The starting design is an 81-residue minibinder set against a putative oxidoreductase from Rosa chinensis, possibly a single domain of that protein. It lays its N-terminal strand alongside a target strand and rests two helices on the surrounding surface. All structures and binding outcomes here are computed predictions, with no measurement behind them.

Target sequence: MGEPGIQSKQCTEKYYRMSEYALEDLSSMMSTNVESPYHLCQLSYPLLTASGNGSIVFVASIAGIKALTRLSAYAATKSAVIQISKNLACEWAKDGIRRNTVTPWAVNTGVKVENDDHSDDFRQLIGLIPIRRIAEPNEISSLVTFLCLPAASYINGQVVSVDGGFTVSSF

Starting design: IFIIIPVDPDNEELLLYLKILKDIPKQMKEGGASKEHLKVLAKIMEEYLKYMAKYNPDNYPEFIKIAKETIKEFKELIEED

The two are predicted to dock like this:
Amino acid sequence: MGEPGIQSKQCTEKYYRMSEYALEDLSSMMSTNVESPYHLCQLSYPLLTASGNGSIVFVASIAGIKALTRLSAYAATKSAVIQISKNLACEWAKDGIRRNTVTPWAVNTGVKVENDDHSDDFRQLIGLIPIRRIAEPNEISSLVTFLCLPAASYINGQVVSVDGGFTVSSF
Amino acid sequence: IFIIIPVDPDNEELLLYLKILKDIPKQMKEGGASKEHLKVLAKIMEEYLKYMAKYNPDNYPEFIKIAKETIKEFKELIEED
């Protein structure tokens, strides 16, 4: 596996610096986070065209649009996915396929909350979010679902951050 | 309709992806989603699992288990008539 050493929640205390990141871990991350979705887009095209009603949503990360320390490899993969989505949104529009990207920040995916709720890094994270809490998964899934419905028929090629205001905060 | 996973199954983003996948059928049904949409989503997830098995066979046992359960739930919803 060659663990990349960057894990979104666990990276609060020990981020890997660019100079210390193993090439094998970078290669594995590029394969998983960029090559796979690229190939799946290729495979999905005839399926979505045959359905007559196509919508593809990428779940990326604000790391792909805003610099975050010690996440350079991860951020590069998320930027790549964002750009792929934009390019294909233009190319596949003639086939009735819409493509949009959602970029979450911190989301409450774990149920074991004791250690993270009281750490200094967790408090600092929450303090940087204008809404003053991390998101729940259904706050992300609701937008993803909406982007797939006919009501979103004119929304194409967009990158929508679901981050409680984090990326637009000046403070 | 398709959700692409850009991250390692052992981290919080894969957990988010799985929670989104489980939530979509309920929301789409309530929002007017058709059985045709559910069929396409299930098929694309099956193709994604083939890709993961080919390129990351040893790294995703829990994700693969939960993803297969999710596909089964989609197929059951398709066959509710």

Binder I1 and F2 form backbone hydrogen bonds with the target strand around S55, and binder I4 lies against target P37 and F58. On the binder's first helix, E13 pairs with target K78, L16 meets target P104, V107 and P137, and D23 and Q27 hydrogen-bond to target S141. Its second helix follows the target helix from S36 to L47. Each step makes swaps in the best binder so far, called the parent sequence.

In step 1, predicted binding after Y55G and N59A is essentially unchanged. Binder Y55 only grazes target E35 and binder N59 has no lasting contact, so trimming them appears to cost little. The parent sequence is kept.

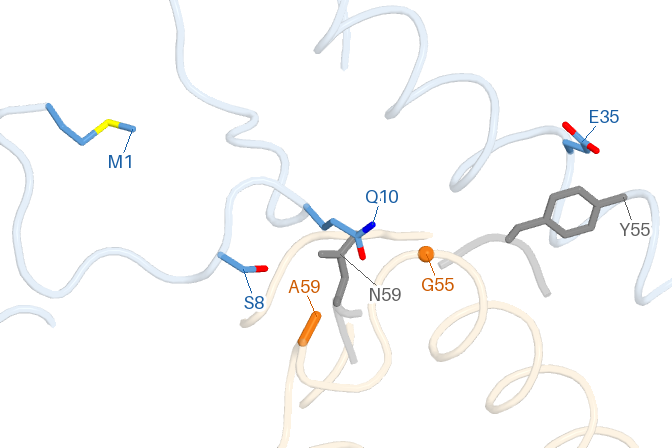
Y55G and N59A with target M1, S8, Q10 and E35; in the close-ups, old side chains are gray, new ones orange and target residues blue. Each close-up shows one of several predicted models, with close polar atoms joined by dashes; a bond that most other predictions lack is treated as absent in the text.

In step 2, I4F, I20S and Q27Y lower predicted binding and are dropped. The variant has no reliable pose, so its contacts cannot be read. In the parent, I4 sits against target P37 and F58, I20 against target V59, I140 and S141, and Q27 hydrogen-bonds to target S141 and T145. Crowding by the new rings or the loss of nonpolar surface with serine could each be responsible.

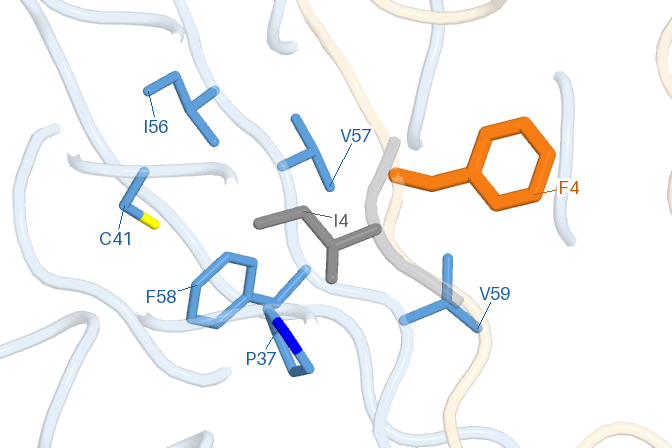
I4F, laid onto the earlier design's pose, with target P37, C41 and I56 to V59.

With I24V and E47L in place in step 3, the binder is predicted to outperform the parent sequence, and both swaps are carried forward. Binder I24 only brushes target V144 and T145, whereas the smaller valine settles against both and against target S141. Binder L47 replaces a barely engaged charge with a nonpolar side chain on target L43 and S44. The pose shifts, and binder Y17 gains a hydrogen bond to the backbone of target V59. A closer fit of both helices is a plausible explanation.

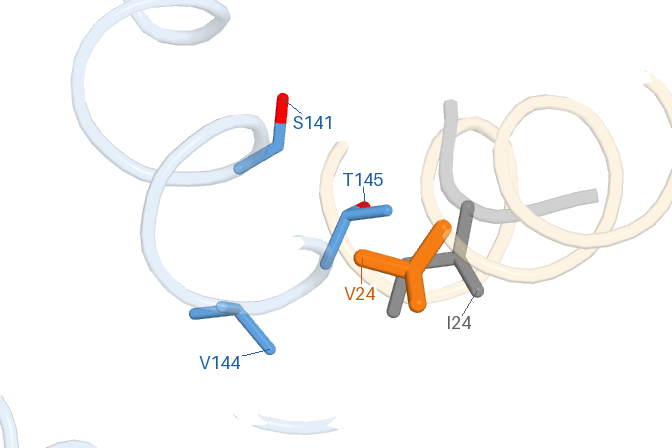
I24V with target S141, V144 and T145.

Step 4 brings D23T, Y51F and P61I, giving a likely poorer binder that is set aside. Binder T23 still touches target S141 but lacks the aspartate's hydrogen bond. Binder F51, having no hydroxyl, loses the hydrogen bond to target H39, and its contacts with target L40 and L43 also go. Binder position 61 hardly engages the target, so the lost polar anchors are the likelier cause.

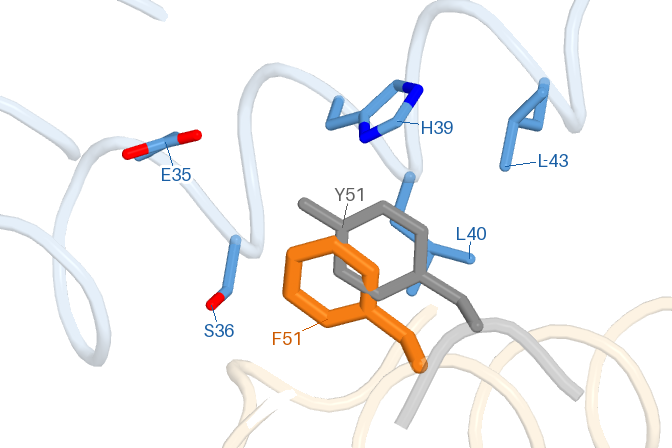
Y51F with target E35, S36, H39, L40 and L43.

With F2V and Y51H in step 5, predicted binding is flat and the parent sequence stays. Binder V2 keeps the contact with target L48 and the backbone bond to target S55. Binder H51 gives up target L43 and the bond to H39, but stays against target S36, H39 and L40 and hydrogen-bonds to S36. A polar ring may therefore stand in for tyrosine.

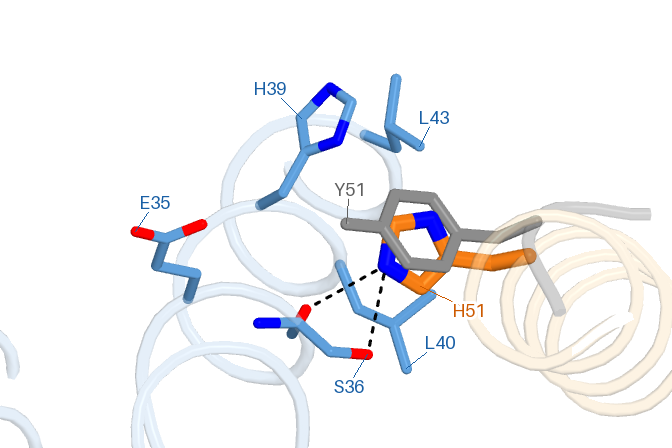
Y51H with target E35, S36, H39, L40 and L43.

Applied in step 6, Y17F and Y60E are predicted to be neutral and are not retained. Binder F17 loses the tyrosine's hydrogen bonds to target V59 and K78, and binder E60 leaves target T32. The pose shifts, and new contacts, such as binder P6 on target N33, may compensate.

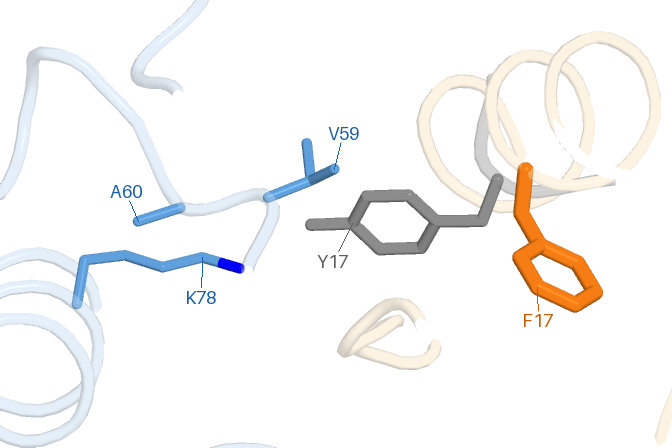
Y17F with target V59, A60 and K78.

In step 7, predicted binding after F2G, N11P and E13D improves, and this becomes the parent sequence. Binder G2 gives up target L48 yet keeps the backbone bond to target S55, suggesting that the ring is dispensable. Binder P11 moves from target C11 to I6 and Q10, and proline often suits the start of a helix. The shorter binder D13 keeps the hydrogen bond to target Y74 and trades a salt bridge with target K14 for one with K78. Their separate contributions are unresolved.

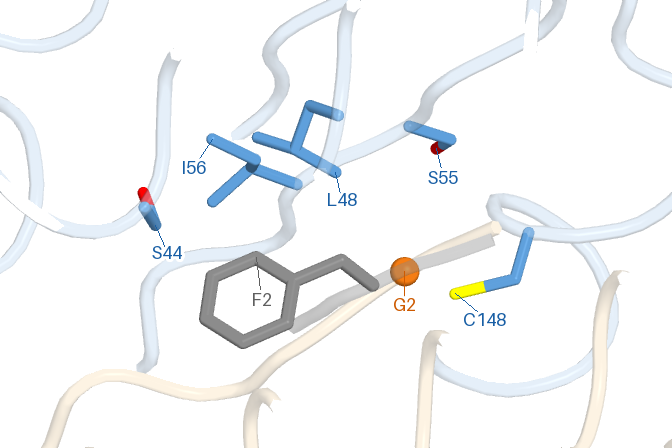
F2G with target S44, L48, S55, I56 and C148.

In step 8, I3H, D8S and T70V keep predicted binding steady and are not adopted. Binder H3 loses the backbone bond to target S55, binder S8 loses the salt bridge to target K78, and binder position 70 stays clear of the target. Neither lost interaction seems essential here.

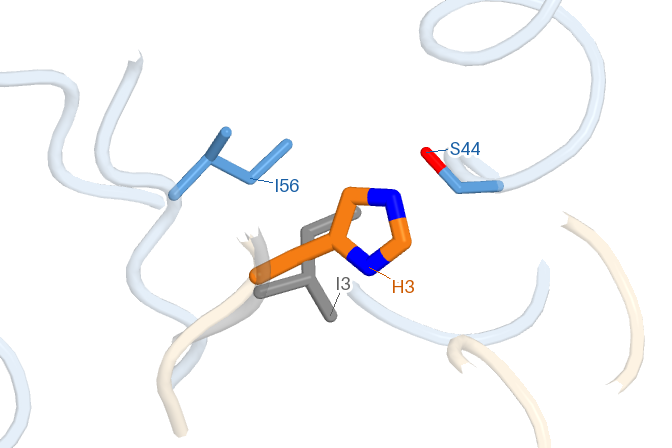
I3H with target S44 and I56.

With D8S, E12N and D13E in place in step 9, the binder is predicted to match the parent sequence, which stands. Binder S8 again gives up target K78, but binder E13 holds both that lysine and target Y74. Binder N12 leaves target C11 to hydrogen-bond with T109. This polar edge appears to accept several arrangements.

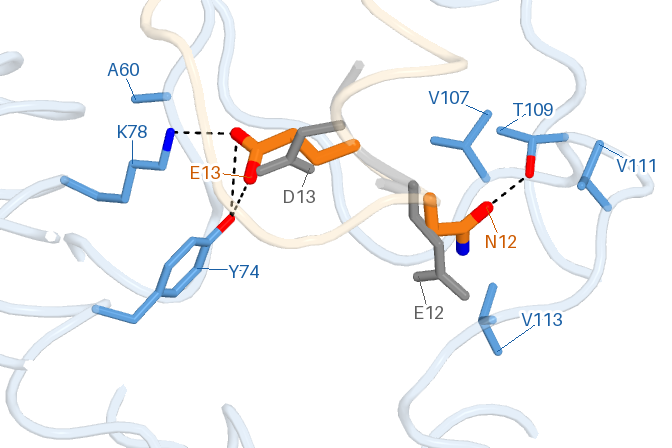
E12N and D13E with target A60, Y74, K78, V107, T109, V111 and V113.

Step 10 introduces I1H, L15N and L16V, yielding a likely poorer binder that is discarded. Binder H1 touches target N53 and P150 but loses the backbone bond to N53. Binder N15 keeps the leucine's neighbours, target T109 and V111, while offering them a polar group. Binder V16 reaches target V107 but no longer P137 or I140, so it may underfill this hydrophobic patch.

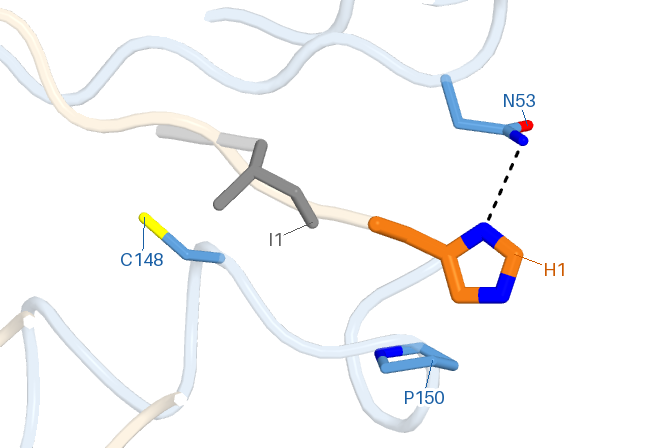
I1H, with the old binder laid onto the new pose, beside target N53, C148 and P150.

With V7I, P9A and N56H in step 11, predicted binding is up, and all are carried forward. Binder V7 touches target P37, whereas the longer isoleucine spans target T32, S36 and L40. Binder H56 rests on target T32, which the asparagine only skims, and hydrogen-bonds to target S36. Binder A9, like the proline, makes only glancing contact. Fuller coverage of this end of the target helix probably helps.

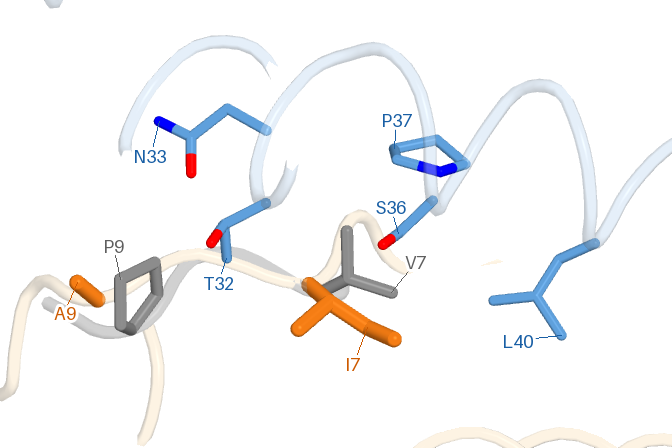
V7I and P9A with target T32, N33, S36, P37 and L40.

Applied in step 12, I4P and Y55L are predicted to be detrimental, and neither is kept. In the parent, I4 nestles among target L40, C41, I56 and F58, but proline only grazes target V57 and V144. Binder L55 leaves target H39, and binder H56 switches its hydrogen bond from target S36 to T32. Since position 55 tolerates glycine in step 1, the vacated hydrophobic site is the stronger suspect.

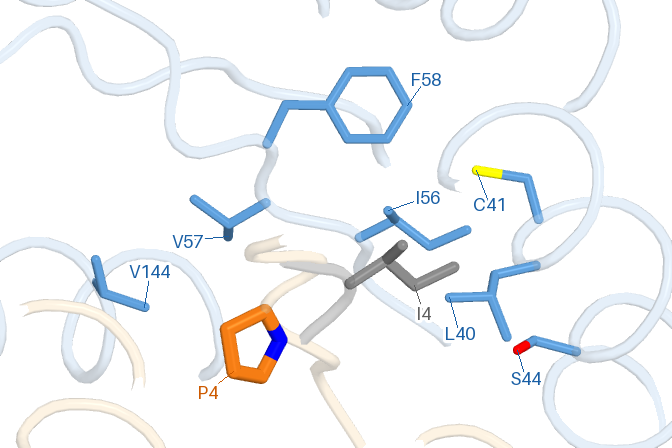
I4P with target L40, C41, S44, I56, V57, F58 and V144.

In step 13, predicted binding after H37N, V40N and I66R is about the same, leaving the parent sequence in place. Binder position 37 remains marginal, binder N40 loosens the contact with target S51, and binder R66 gains a salt bridge to target E3. These peripheral changes may be minor or may cancel.

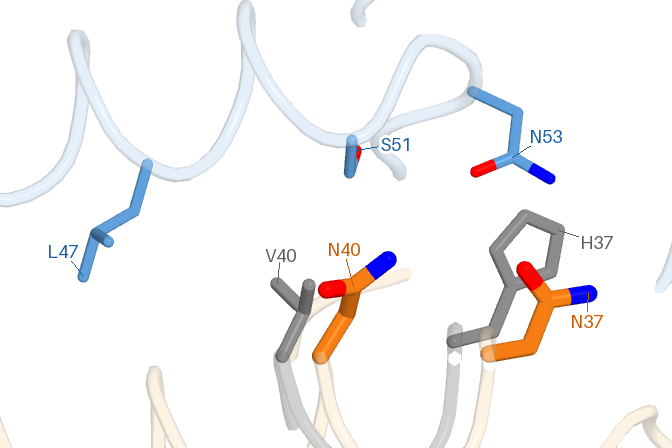
V40N and H37N with target L47, S51 and N53.

In step 14, D13E, Q27R and H37D keep predicted binding steady and are not taken up. Binder R27 lies along target S142 and T145 without the glutamine's hydrogen bond, and binder D37 barely reaches target N53. Binder E13 this time loses its bonds to target Y74 and K78. The contacts do not explain why these losses are tolerated.

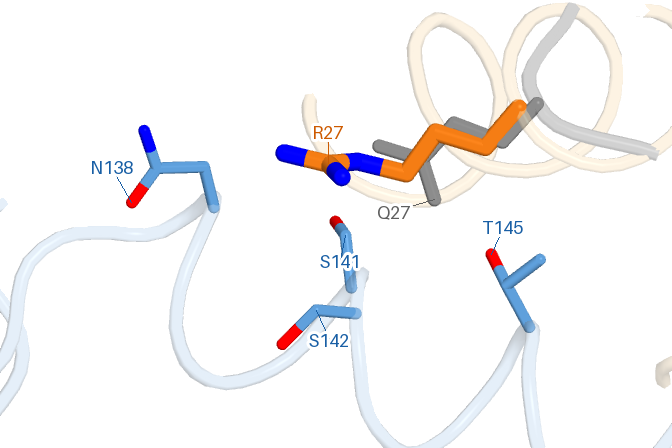
Q27R with target N138, S141, S142 and T145.

With L16Y, V24Q and Y55Q in place in step 15, the binder is predicted to underperform the parent sequence by a wide margin, and it is dropped. Binder Y16 touches target V107 and T109 but leaves P137 and I140. Binder Q24 retains only a faint touch on target T145, and binder Q55 leaves target H39. The salt bridge from binder D13 to target K78 also goes. Larger, more polar side chains probably fit poorly where leucine and valine sit.

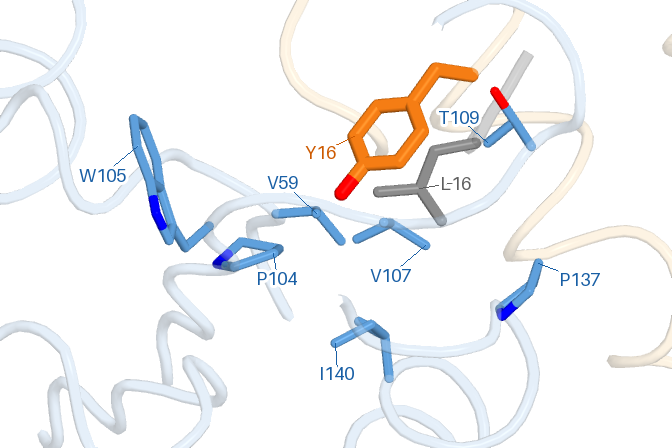
L16Y with target V59, P104, W105, V107, T109, P137 and I140.

Step 16 makes V24T, Y51S and E62T, for a likely poorer binder that is not retained. Threonine is close to valine in shape, yet binder T24 loses target S141, V144 and T145, hinting that the site prefers a nonpolar group. Binder S51 hydrogen-bonds to target S36 but cannot cover H39, L40 and L43 as the ring does. Binder T62 also loses a contact with target G5.

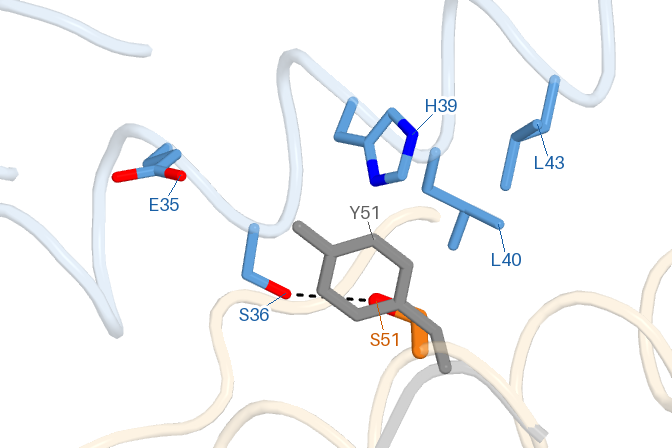
Y51S with target E35, S36, H39, L40 and L43.

With D8S and I44L in step 17, predicted binding is up, giving a new parent sequence. Binder L44 keeps target L47 and L48 and adds S44, while binder S8 forgoes the salt bridge to target K78. Binder I3 gains a backbone bond to target S55, and binder I4 reaches target V59. D8S also appears in two neutral variants, so the leucine's fit is the likelier source of the gain, though it is not tested alone.

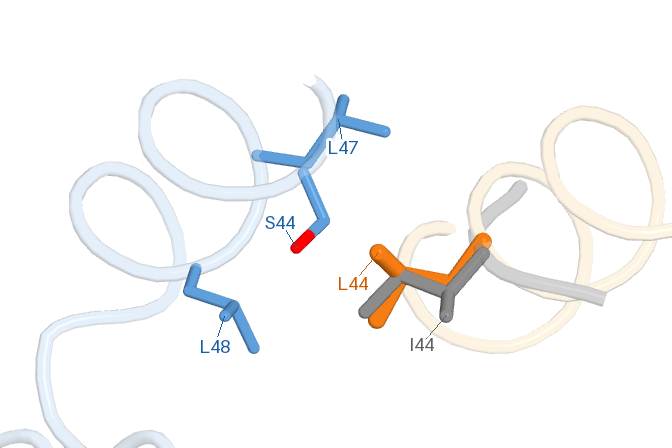
I44L with target S44, L47 and L48.

Applied in step 18, L44M and Y51F are predicted to be detrimental, and the parent sequence is kept. Both new side chains keep their target neighbours, but binder F51 again cannot hydrogen-bond to target H39. Binder I1 and I3 also lose backbone bonds to target S55. The missing hydroxyl, the more flexible methionine or both may unsettle the fit.

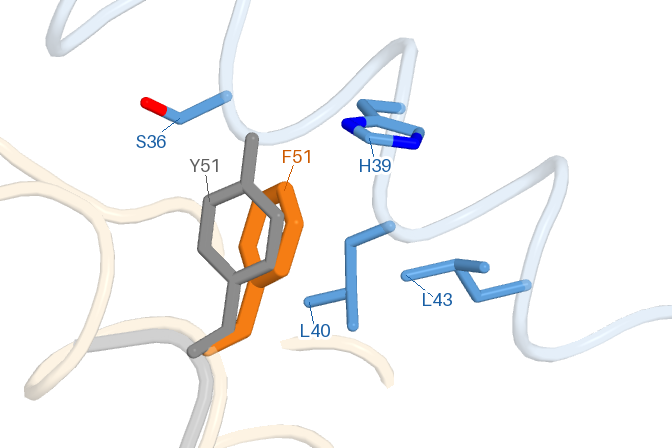
Y51F with target S36, H39, L40 and L43.

The best design is that of step 17, which carries F2G, V7I, D8S, P9A, N11P, E13D, I24V, I44L, E47L and N56H. It is predicted to bind far better than the starting design, and its modelled interface is confident.

Final design: IGIIIPISADPEDLLLYLKILKDVPKQMKEGGASKEHLKVLAKLMELYLKYMAKYHPDNYPEFIKIAKETIKEFKELIEED

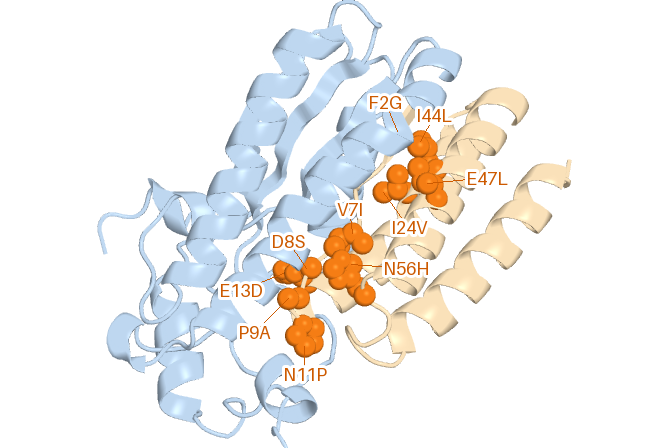
The whole final complex, with the target pale blue, the binder pale orange and side chains that differ from the start as orange spheres.

For this target, the predictions favor a binder strand whose first three residues pair through the backbone with target N53, S55 and V57, with no large side chain needed at position 2. Around it they favor well-fitted aliphatic side chains. These are binder I4 near target V59 and V144, I5 and I7 around target L40, L16 on target V107, P137 and I140, V24 on target S141, V144 and T145, and L44 and L47 along the target helix from L43 to L48.

At binder position 51 they favor a ring that can also hydrogen-bond, either tyrosine or histidine. Binder H56 at target S36, D23 at target S141 and an acid at position 13 near target Y74 and K78 supply further polar contacts, though the acid's bonds appear expendable.

The predictions disfavor variants with proline or phenylalanine at binder position 4, valine or tyrosine at 16, polar residues at 20 or 24, and phenylalanine or serine at 51. Because every step combines swaps, these preferences for individual positions remain inferences.